# Minibinder design against the EKC/KEOPS complex subunit CGI121

The target was the EKC/KEOPS complex subunit CGI121 from Sordariales.

Target sequence: MELERLLFEQLHIDNVPPTYHVHAALFRDVTNAKFLHEQLLARNSGFEYAFVDATAIFSRTQLLSAIFRALTGLINGRLATPNVHSEIVLSLSPNNNIADAYRRFGITPGLTQDIIVVKTWGHLSENVAGKPVRLTDDEISKTTDWTKVCKYYKLNDLPVVDAEKDPVARRVMLERLAIMSMALRGV

Starting minibinder sequence: DDFFFFFLSDLSLVLRDASDKEKKAFRELLDRRLARNPDSPNVRRLYDAFERFLSSGPDDFDEFLRFFR

The two are predicted to dock like this:
Amino acid sequence: MELERLLFEQLHIDNVPPTYHVHAALFRDVTNAKFLHEQLLARNSGFEYAFVDATAIFSRTQLLSAIFRALTGLINGRLATPNVHSEIVLSLSPNNNIADAYRRFGITPGLTQDIIVVKTWGHLSENVAGKPVRLTDDEISKTTDWTKVCKYYKLNDLPVVDAEKDPVARRVMLERLAIMSMALRGV
Amino acid sequence: DDFFFFFLSDLSLVLRDASDKEKKAFRELLDRRLARNPDSPNVRRLYDAFERFLSSGPDDFDEFLRFFR
Repeated sequence: MELERLLFEQLHIDNVPPTYHVHAALFRDVTNAKFLHEQLLARNSGFEYAFVDATAIFSRTQLLSAIFRALTGLINGRLATPNVHSEIVLSLSPNNNIADAYRRFGITPGLTQDIIVVKTWGHLSENVAGKPVRLTDDEISKTTDWTKVCKYYKLNDLPVVDAEKDPVARRVMLERLAIMSMALRGV
Repeated sequence: DDFFFFFLSDLSLVLRDASDKEKKAFRELLDRRLARNPDSPNVRRLYDAFERFLSSGPDDFDEFLRFFR
């Protein structure tokens, strides 16, 4: 309870009915990612969360966009996956390959150490063995693996991006293109 | 209802406040999508809507989003 009040944030998502409560938290140096992954595979009802590989996340806006799309799918009865939490993981992906989305944005046992946990309709579990930090753009950006991001969203070898010499402008361009790629999933 | 899409203020900012360079990069991304799926009516509708947005400016962005509803 105290951890949820300090580090688990209720997210506000524009254009979603206020009855849909979403909480999220960022955990670093998670030592039990394999255990968490096993609970998801076993479909343990006590572990119905979205566990997102934080190194593939570059901003709050990216995460909120995926959550919004998943909630919209839930509200409209159009989930492509079994539940809204798995749908969040799919919605981070630029394509409809569900297994690729889980592999890229979910837990990789033995490798994933930084996890963003998202829960709709409930409280986050204290079963994550990691260091909780605030879910801010500053904290998110500290562990973003931009080689991974550019690979997943296919942002390498775009001539206009490659020609941009200002690294700040280039980063903004990449972030916007990644979000656009998420929006185009299924198109 | 033909597309999966986002209705967030943040998506609006991505397209509405994009620089000319960023709009060109979005165009390159769409070109790749169309080349991959040349027979998709949804990809062609998206491409046509985005071309209208590029030629008409930011006031047509809500029309662009409505195209994806």

All structures and binding effects described here were computed, and none was measured.

## 1. Candidate L29S

Swapped into the starting design, L29S impaired predicted binding. In the binder's second helix, Leu29 had rested against the target's Leu177. With serine there, the complex could not be modelled reliably, so the new contacts were unknown. A small polar side chain was probably a poor substitute for leucine against this hydrophobic surface, and the starting design was kept.

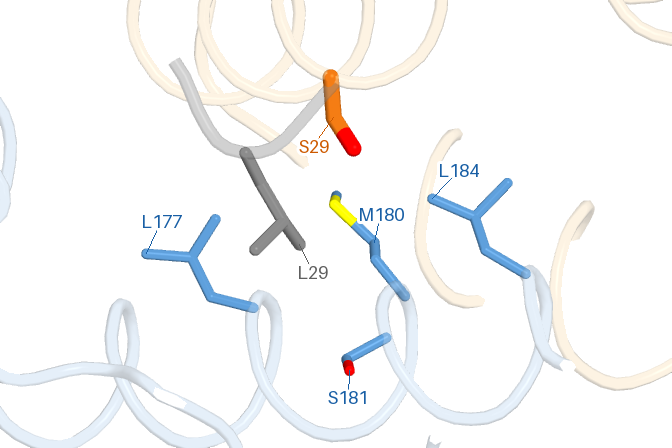
L29S near target Leu177, Met180, Ser181 and Leu184, with the old side chain in gray, the new one in orange and the target's residues in blue. In every panel, a dashed line is a polar contact in that particular model; the discussion ignores those that don't recur across predictions.

## 2. Candidate A25S

With A25S, predicted binding got worse. Binder Ala25, one turn earlier in the same helix, had fitted against the target's Val160, Met173 and Leu177. The serine variant gave no trustworthy binding arrangement. Serine adds only a hydroxyl, but that group would probably have lacked a hydrogen-bond partner among these nonpolar side chains. Alanine stayed.

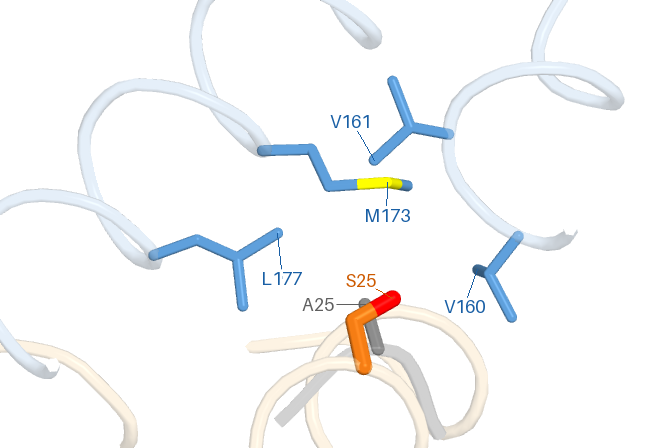
A25S with target Val160, Val161, Met173 and Leu177.

## 3. Candidate F3L

The outcome of F3L was no real change in predicted binding. Near the start of the binder's first helix, Phe3 had touched the target's Val187, whereas leucine only grazed the target's Arg69. The aromatic ring's contact therefore seemed to contribute little, and the mutation was not adopted.

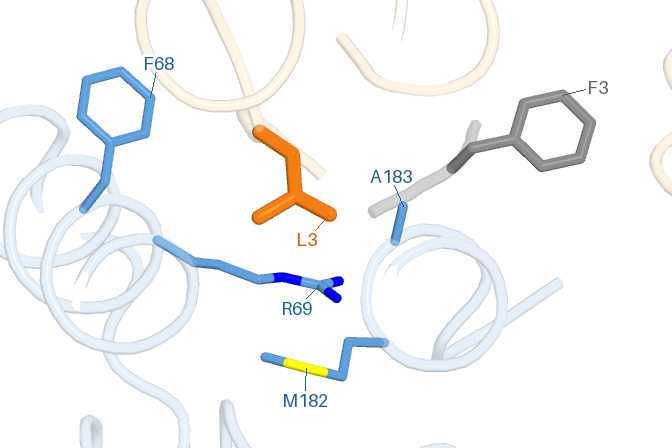
F3L with target Phe68, Arg69, Met182 and Ala183, the old binder overlaid on the new pose.

## 4. Candidate F5I

Introduced into the starting design, F5I did not appreciably alter predicted binding. Neither phenylalanine nor isoleucine at this first-helix position held a lasting contact with the target, so the exchange had little to disturb. The starting design remained the best so far.

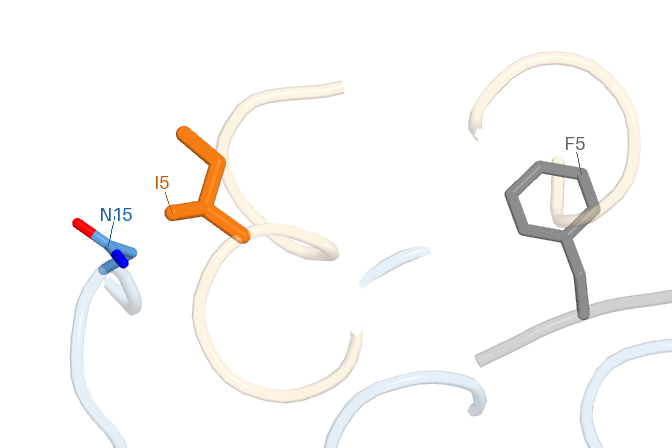
F5I and target Asn15, with the old binder overlaid on the new pose.

## 5. Candidate S9H

When it came to S9H, predicted binding got much better. Ser9, in the binder's first helix, had made no persistent contact, but histidine reached the target's Phe68. Its larger, flat ring plausibly gave the aromatic side chain a partner that serine could not supply.

Other contacts shifted too. Binder Asp10 met target Met180, while binder Leu15 packed against target Arg176 and binder Asp17 formed a salt bridge with it. Binder Val43 left target Val187. The gain may thus have reflected a better seating of the whole helix. S9H was carried forward.

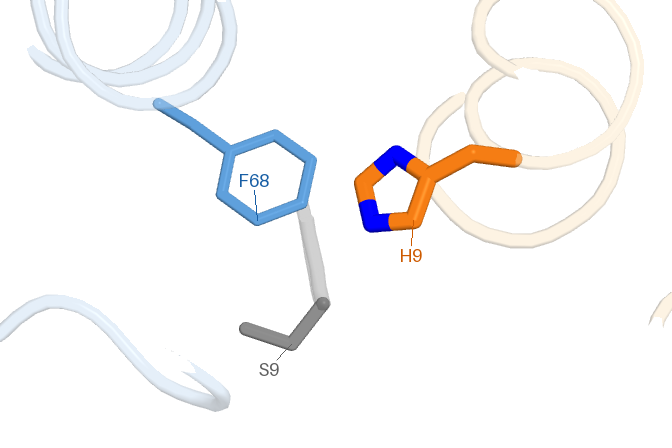
S9H and target Phe68, with the old binder overlaid on the new pose.

## 6. Candidate D10N

The outcome of D10N, added to S9H, was a gain in predicted binding. Asp10, in the binder's first helix, had lain against the target's Met180 and Ala183. Asparagine kept that packing and added hydrogen bonds to the target's Ser65 and the backbone of its Ile179. Binder Phe6 also left target Thr72 and settled against Ser65, Met182 and Ala183.

Asparagine is close to aspartate in size, but it is uncharged and can donate hydrogen bonds, which probably suited this largely nonpolar site. S9H/D10N became the best design so far.

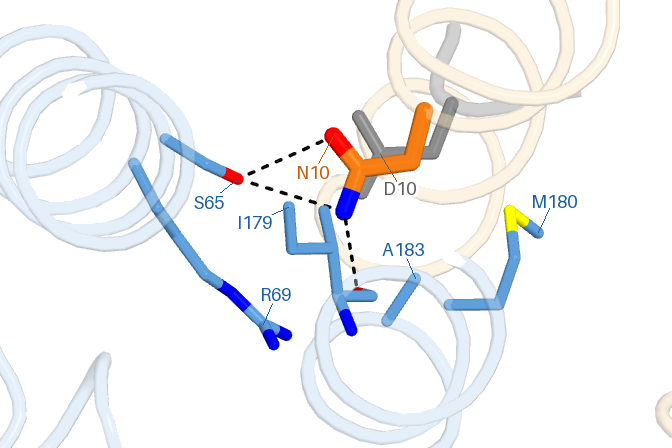
D10N with target Ser65, Arg69, Ile179, Met180 and Ala183.

## 7. Candidate F26E

Swapped into the best design so far, F26E severely impaired predicted binding. Phe26, in the binder's second helix, had covered the target's Leu177 and Met180. Glutamate still touched both and hydrogen-bonded to the Leu177 backbone, but binder Leu29 lost target Leu155 and Leu158, and binder Lys21 lost target Val160. The new bond probably could not repay the cost of replacing a broad ring with a charge on hydrophobic surface. Phenylalanine was retained.

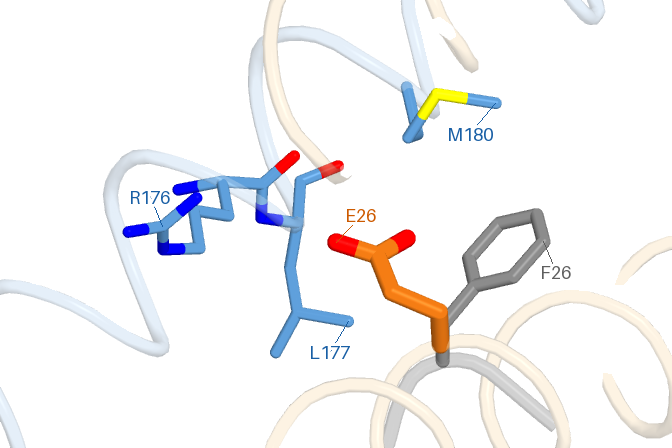
F26E with target Arg176, Leu177 and Met180.

## 8. Candidate E28Q

With E28Q, predicted binding stayed about where it was. Like Glu28 in the binder's second helix, glutamine lay against the target's Pro159 and Val160 and hydrogen-bonded to the Val160 backbone, suggesting that the charge was unnecessary. Nearby, binder Arg32 gained a hydrogen bond to the backbone of target Asp157, and binder Arg33 lost its bond to that of Pro94. The mutation was not kept.

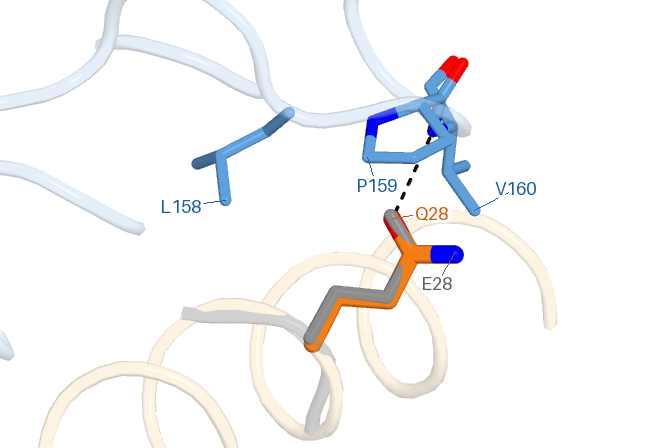
E28Q with target Leu158, Pro159 and Val160.

## 9. Candidate L15M

The outcome of L15M was essentially unchanged predicted binding. At the end of the binder's first helix, leucine and methionine both rested on the target's Arg176 and Met180, as might be expected of similarly sized hydrophobic residues. Binder Lys21 and Leu29 gave up some packing at no apparent cost. Leu15 stayed.

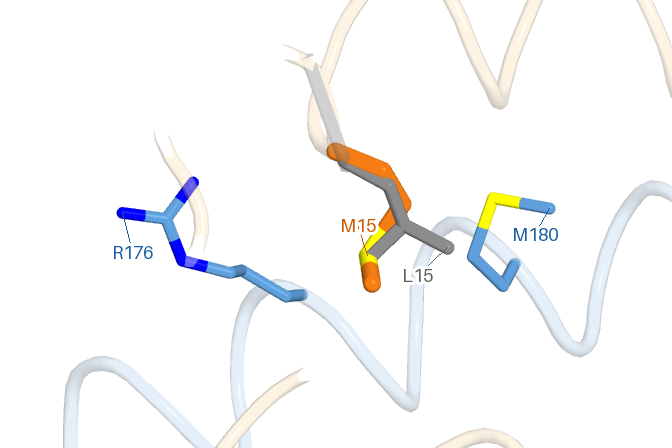
L15M with target Arg176 and Met180.

## 10. Candidate K24E

Placed in the best design so far, K24E left predicted binding much the same. Binder residue 24, in the second helix, touched the target's Val160 as either lysine or glutamate. The contact probably relied on the hydrocarbon stretch that both side chains share, which would explain why reversing the charge mattered so little. Lysine was kept.

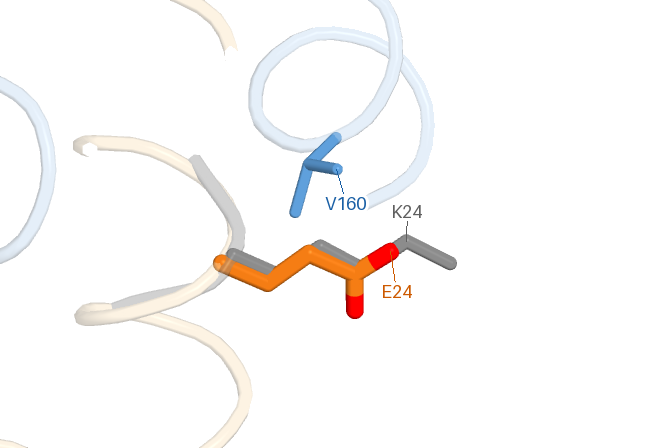
K24E beside target Val160.

## 11. Candidate E22Q

When it came to E22Q, predicted binding got worse. Glu22, early in the binder's second helix, had packed against the target's Met173 and Arg176 and formed a salt bridge with the arginine. Glutamine preserved the packing but offered only a neutral hydrogen bond, and binder Leu15 lost touch with Arg176. Since the side chain's shape barely changed, the missing charge was the likely cause. The mutation was dropped.

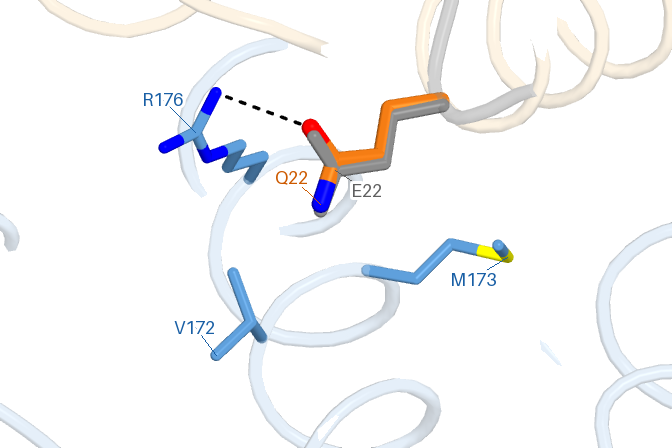
E22Q with target Val172, Met173 and Arg176.

## 12. Candidate F6W

The outcome of F6W was a loss of predicted binding. Phe6, in the binder's first helix, had nestled among the target's Ser65, Phe68, Arg69, Met182 and Ala183. Tryptophan kept Phe68 and Arg69 and reached Thr72, but lost the others. Binder Phe5 and Phe7 also lost packing, and binder Asn10 lost its hydrogen bond to the target's Ile179 backbone. The larger ring system seemed too bulky to sit in the same place, and it was not adopted.

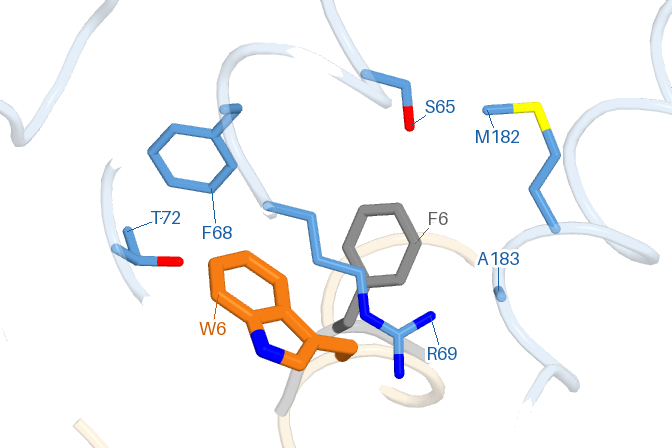
F6W with target Ser65, Phe68, Arg69, Thr72, Met182 and Ala183.

## 13. Candidate K21L

Swapped into the best design so far, K21L did not noticeably alter predicted binding. Lys21, at the start of the binder's second helix, had lain on the target's Val160 and Met173 and made a salt bridge with its Glu164. Leucine kept the packing without the bridge. Either this ion pair contributed little or the more hydrophobic side chain made up for it. Lysine remained.

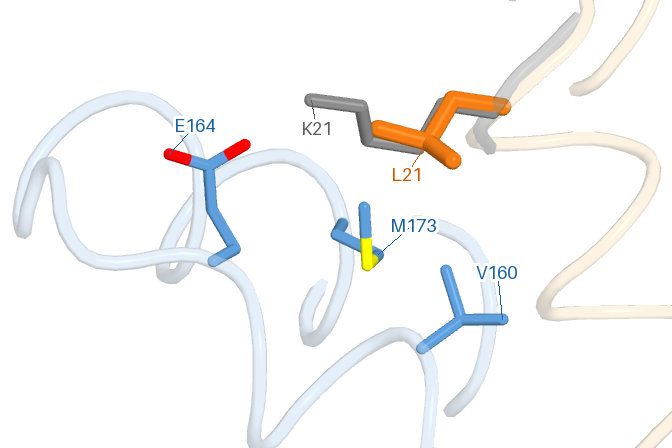
K21L with target Val160, Glu164 and Met173.

## 14. Candidate L13T

With L13T, predicted binding got much worse. Leu13, in the binder's first helix, had reached the target's Thr61, whereas threonine held no stable contact. Binder Phe6 also lost target Ser65 and Met182, and binder Asn10 lost its hydrogen bond to Ser65. Threonine is shorter, more polar and less favorable in helices, so it may have loosened this whole stretch of the interface. Leucine was retained.

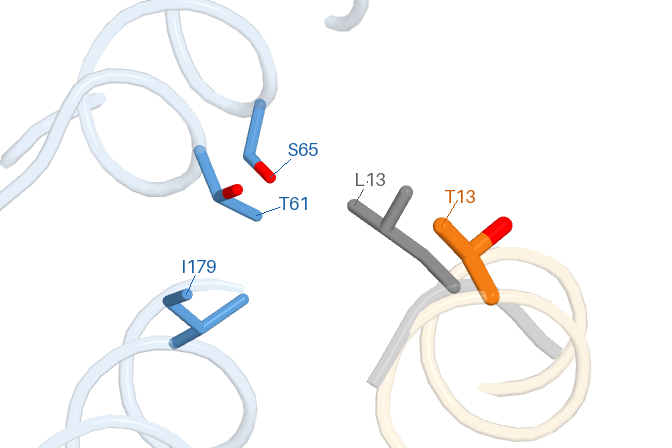
L13T with target Thr61, Ser65 and Ile179.

## 15. Candidate E22M

The outcome of E22M was a large loss of predicted binding. In place of binder Glu22, methionine still touched the target's Met173 and Arg176 and also reached its Leu177, but the salt bridge disappeared. Binder Leu15 and Ala18 lost Arg176 as well, and scattered new contacts elsewhere did not compensate. Unlike glutamine, methionine offered the arginine no hydrogen bond, which may explain the steeper decline. The mutation was discarded.

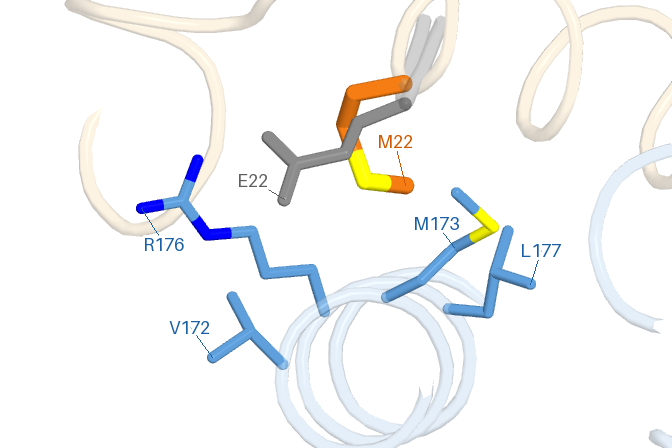
E22M with target Val172, Met173, Arg176 and Leu177.

## 16. Candidate E22D

Introduced into the best design so far, E22D left predicted binding roughly unchanged. The shorter acid at binder position 22 no longer reached the target's Met173, but it kept both the packing and the salt bridge with Arg176. Together with the glutamine and methionine variants, this suggested that negative charge mattered more here than length or hydrophobic contact. With no gain, glutamate stayed.

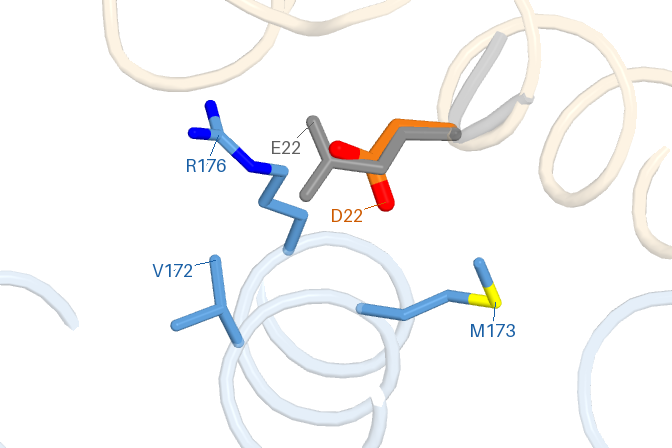
E22D with target Val172, Met173 and Arg176.

## 17. Candidate R33Y

When it came to R33Y, predicted binding got worse. Arg33, late in the binder's second helix, had packed against the target's Leu184 and hydrogen-bonded to the backbones of Pro94 and Leu184. Tyrosine kept only the packing, and binder Leu29 shifted from target Leu155 and Leu158 toward Leu184. A rigid ring probably could not reproduce the reach of arginine's flexible hydrogen-bond donor, so Arg33 was kept.

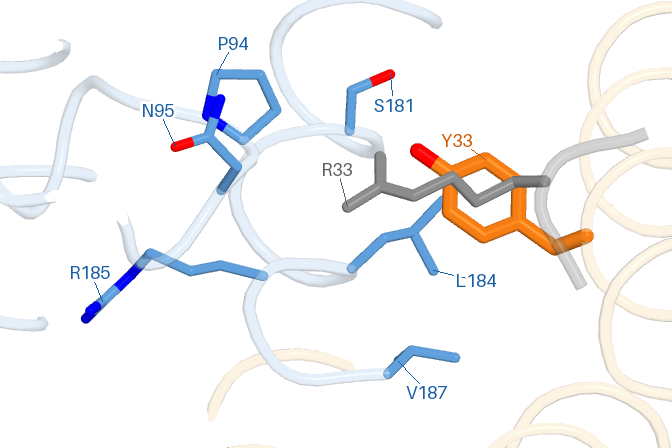
R33Y with target Pro94, Asn95, Ser181, Leu184, Arg185 and Val187.

## 18. Candidate F6L

The outcome of F6L was a steep loss of predicted binding. Leucine at binder position 6 still touched the target's Phe68 and Arg69 but, like tryptophan, lost Ser65, Met182 and Ala183. With both a smaller and a larger hydrophobic residue giving up the same contacts, the site appeared to select for phenylalanine's size and shape. The mutation was not kept.

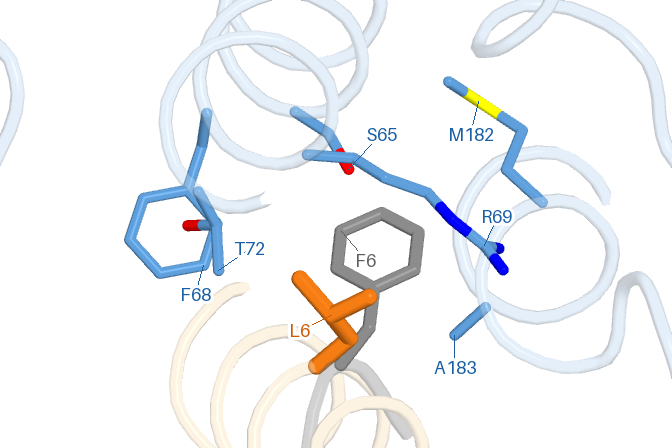
F6L with target Ser65, Phe68, Arg69, Thr72, Met182 and Ala183.

## The final design

The best design overall was S9H/D10N. Its predicted binding was far better than that of the starting design, and its interface was modelled with confidence.

Final sequence: DDFFFFFLHNLSLVLRDASDKEKKAFRELLDRRLARNPDSPNVRRLYDAFERFLSSGPDDFDEFLRFFR

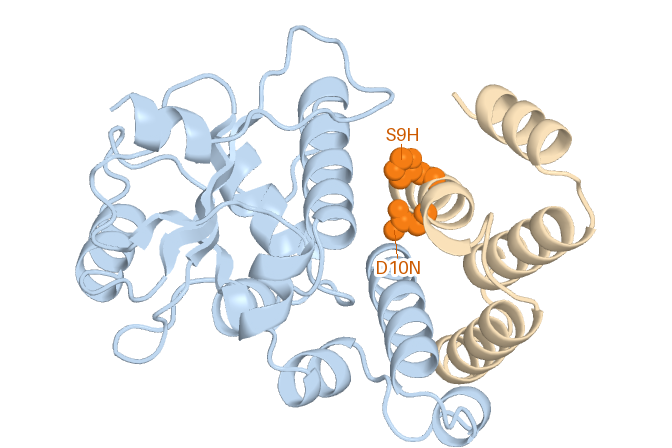
The final complex, with the target in pale blue, the binder in pale orange and the side chains changed by S9H/D10N as orange spheres.

## What this target wants from a binder

In the binder's first helix, the predictions favored phenylalanine at position 6, between the target's Phe68 and Met182, and histidine at 9, against its Phe68. They also favored neutral asparagine at 10, bonding to the target's Ser65 and Ile179 backbone, and leucine at 13, reaching its Thr61.

In the second helix, they favored an acid at position 22 to pair with target Arg176, and a nonpolar face of Ala25, Phe26 and Leu29 over target Leu177 and its neighbors. Arginine was preferred to tyrosine at 33, where it bonded to the target's backbone. Binder positions 3, 5, 15, 21, 24 and 28 each tolerated the substitution tried, without a predicted gain.

The predictions argued against polar or charged residues on that nonpolar face, removing the charge at 22, threonine at 13, and a larger or smaller side chain at 6. They did not reward new contacts that came at the expense of a well-matched ring or the salt bridge from position 22.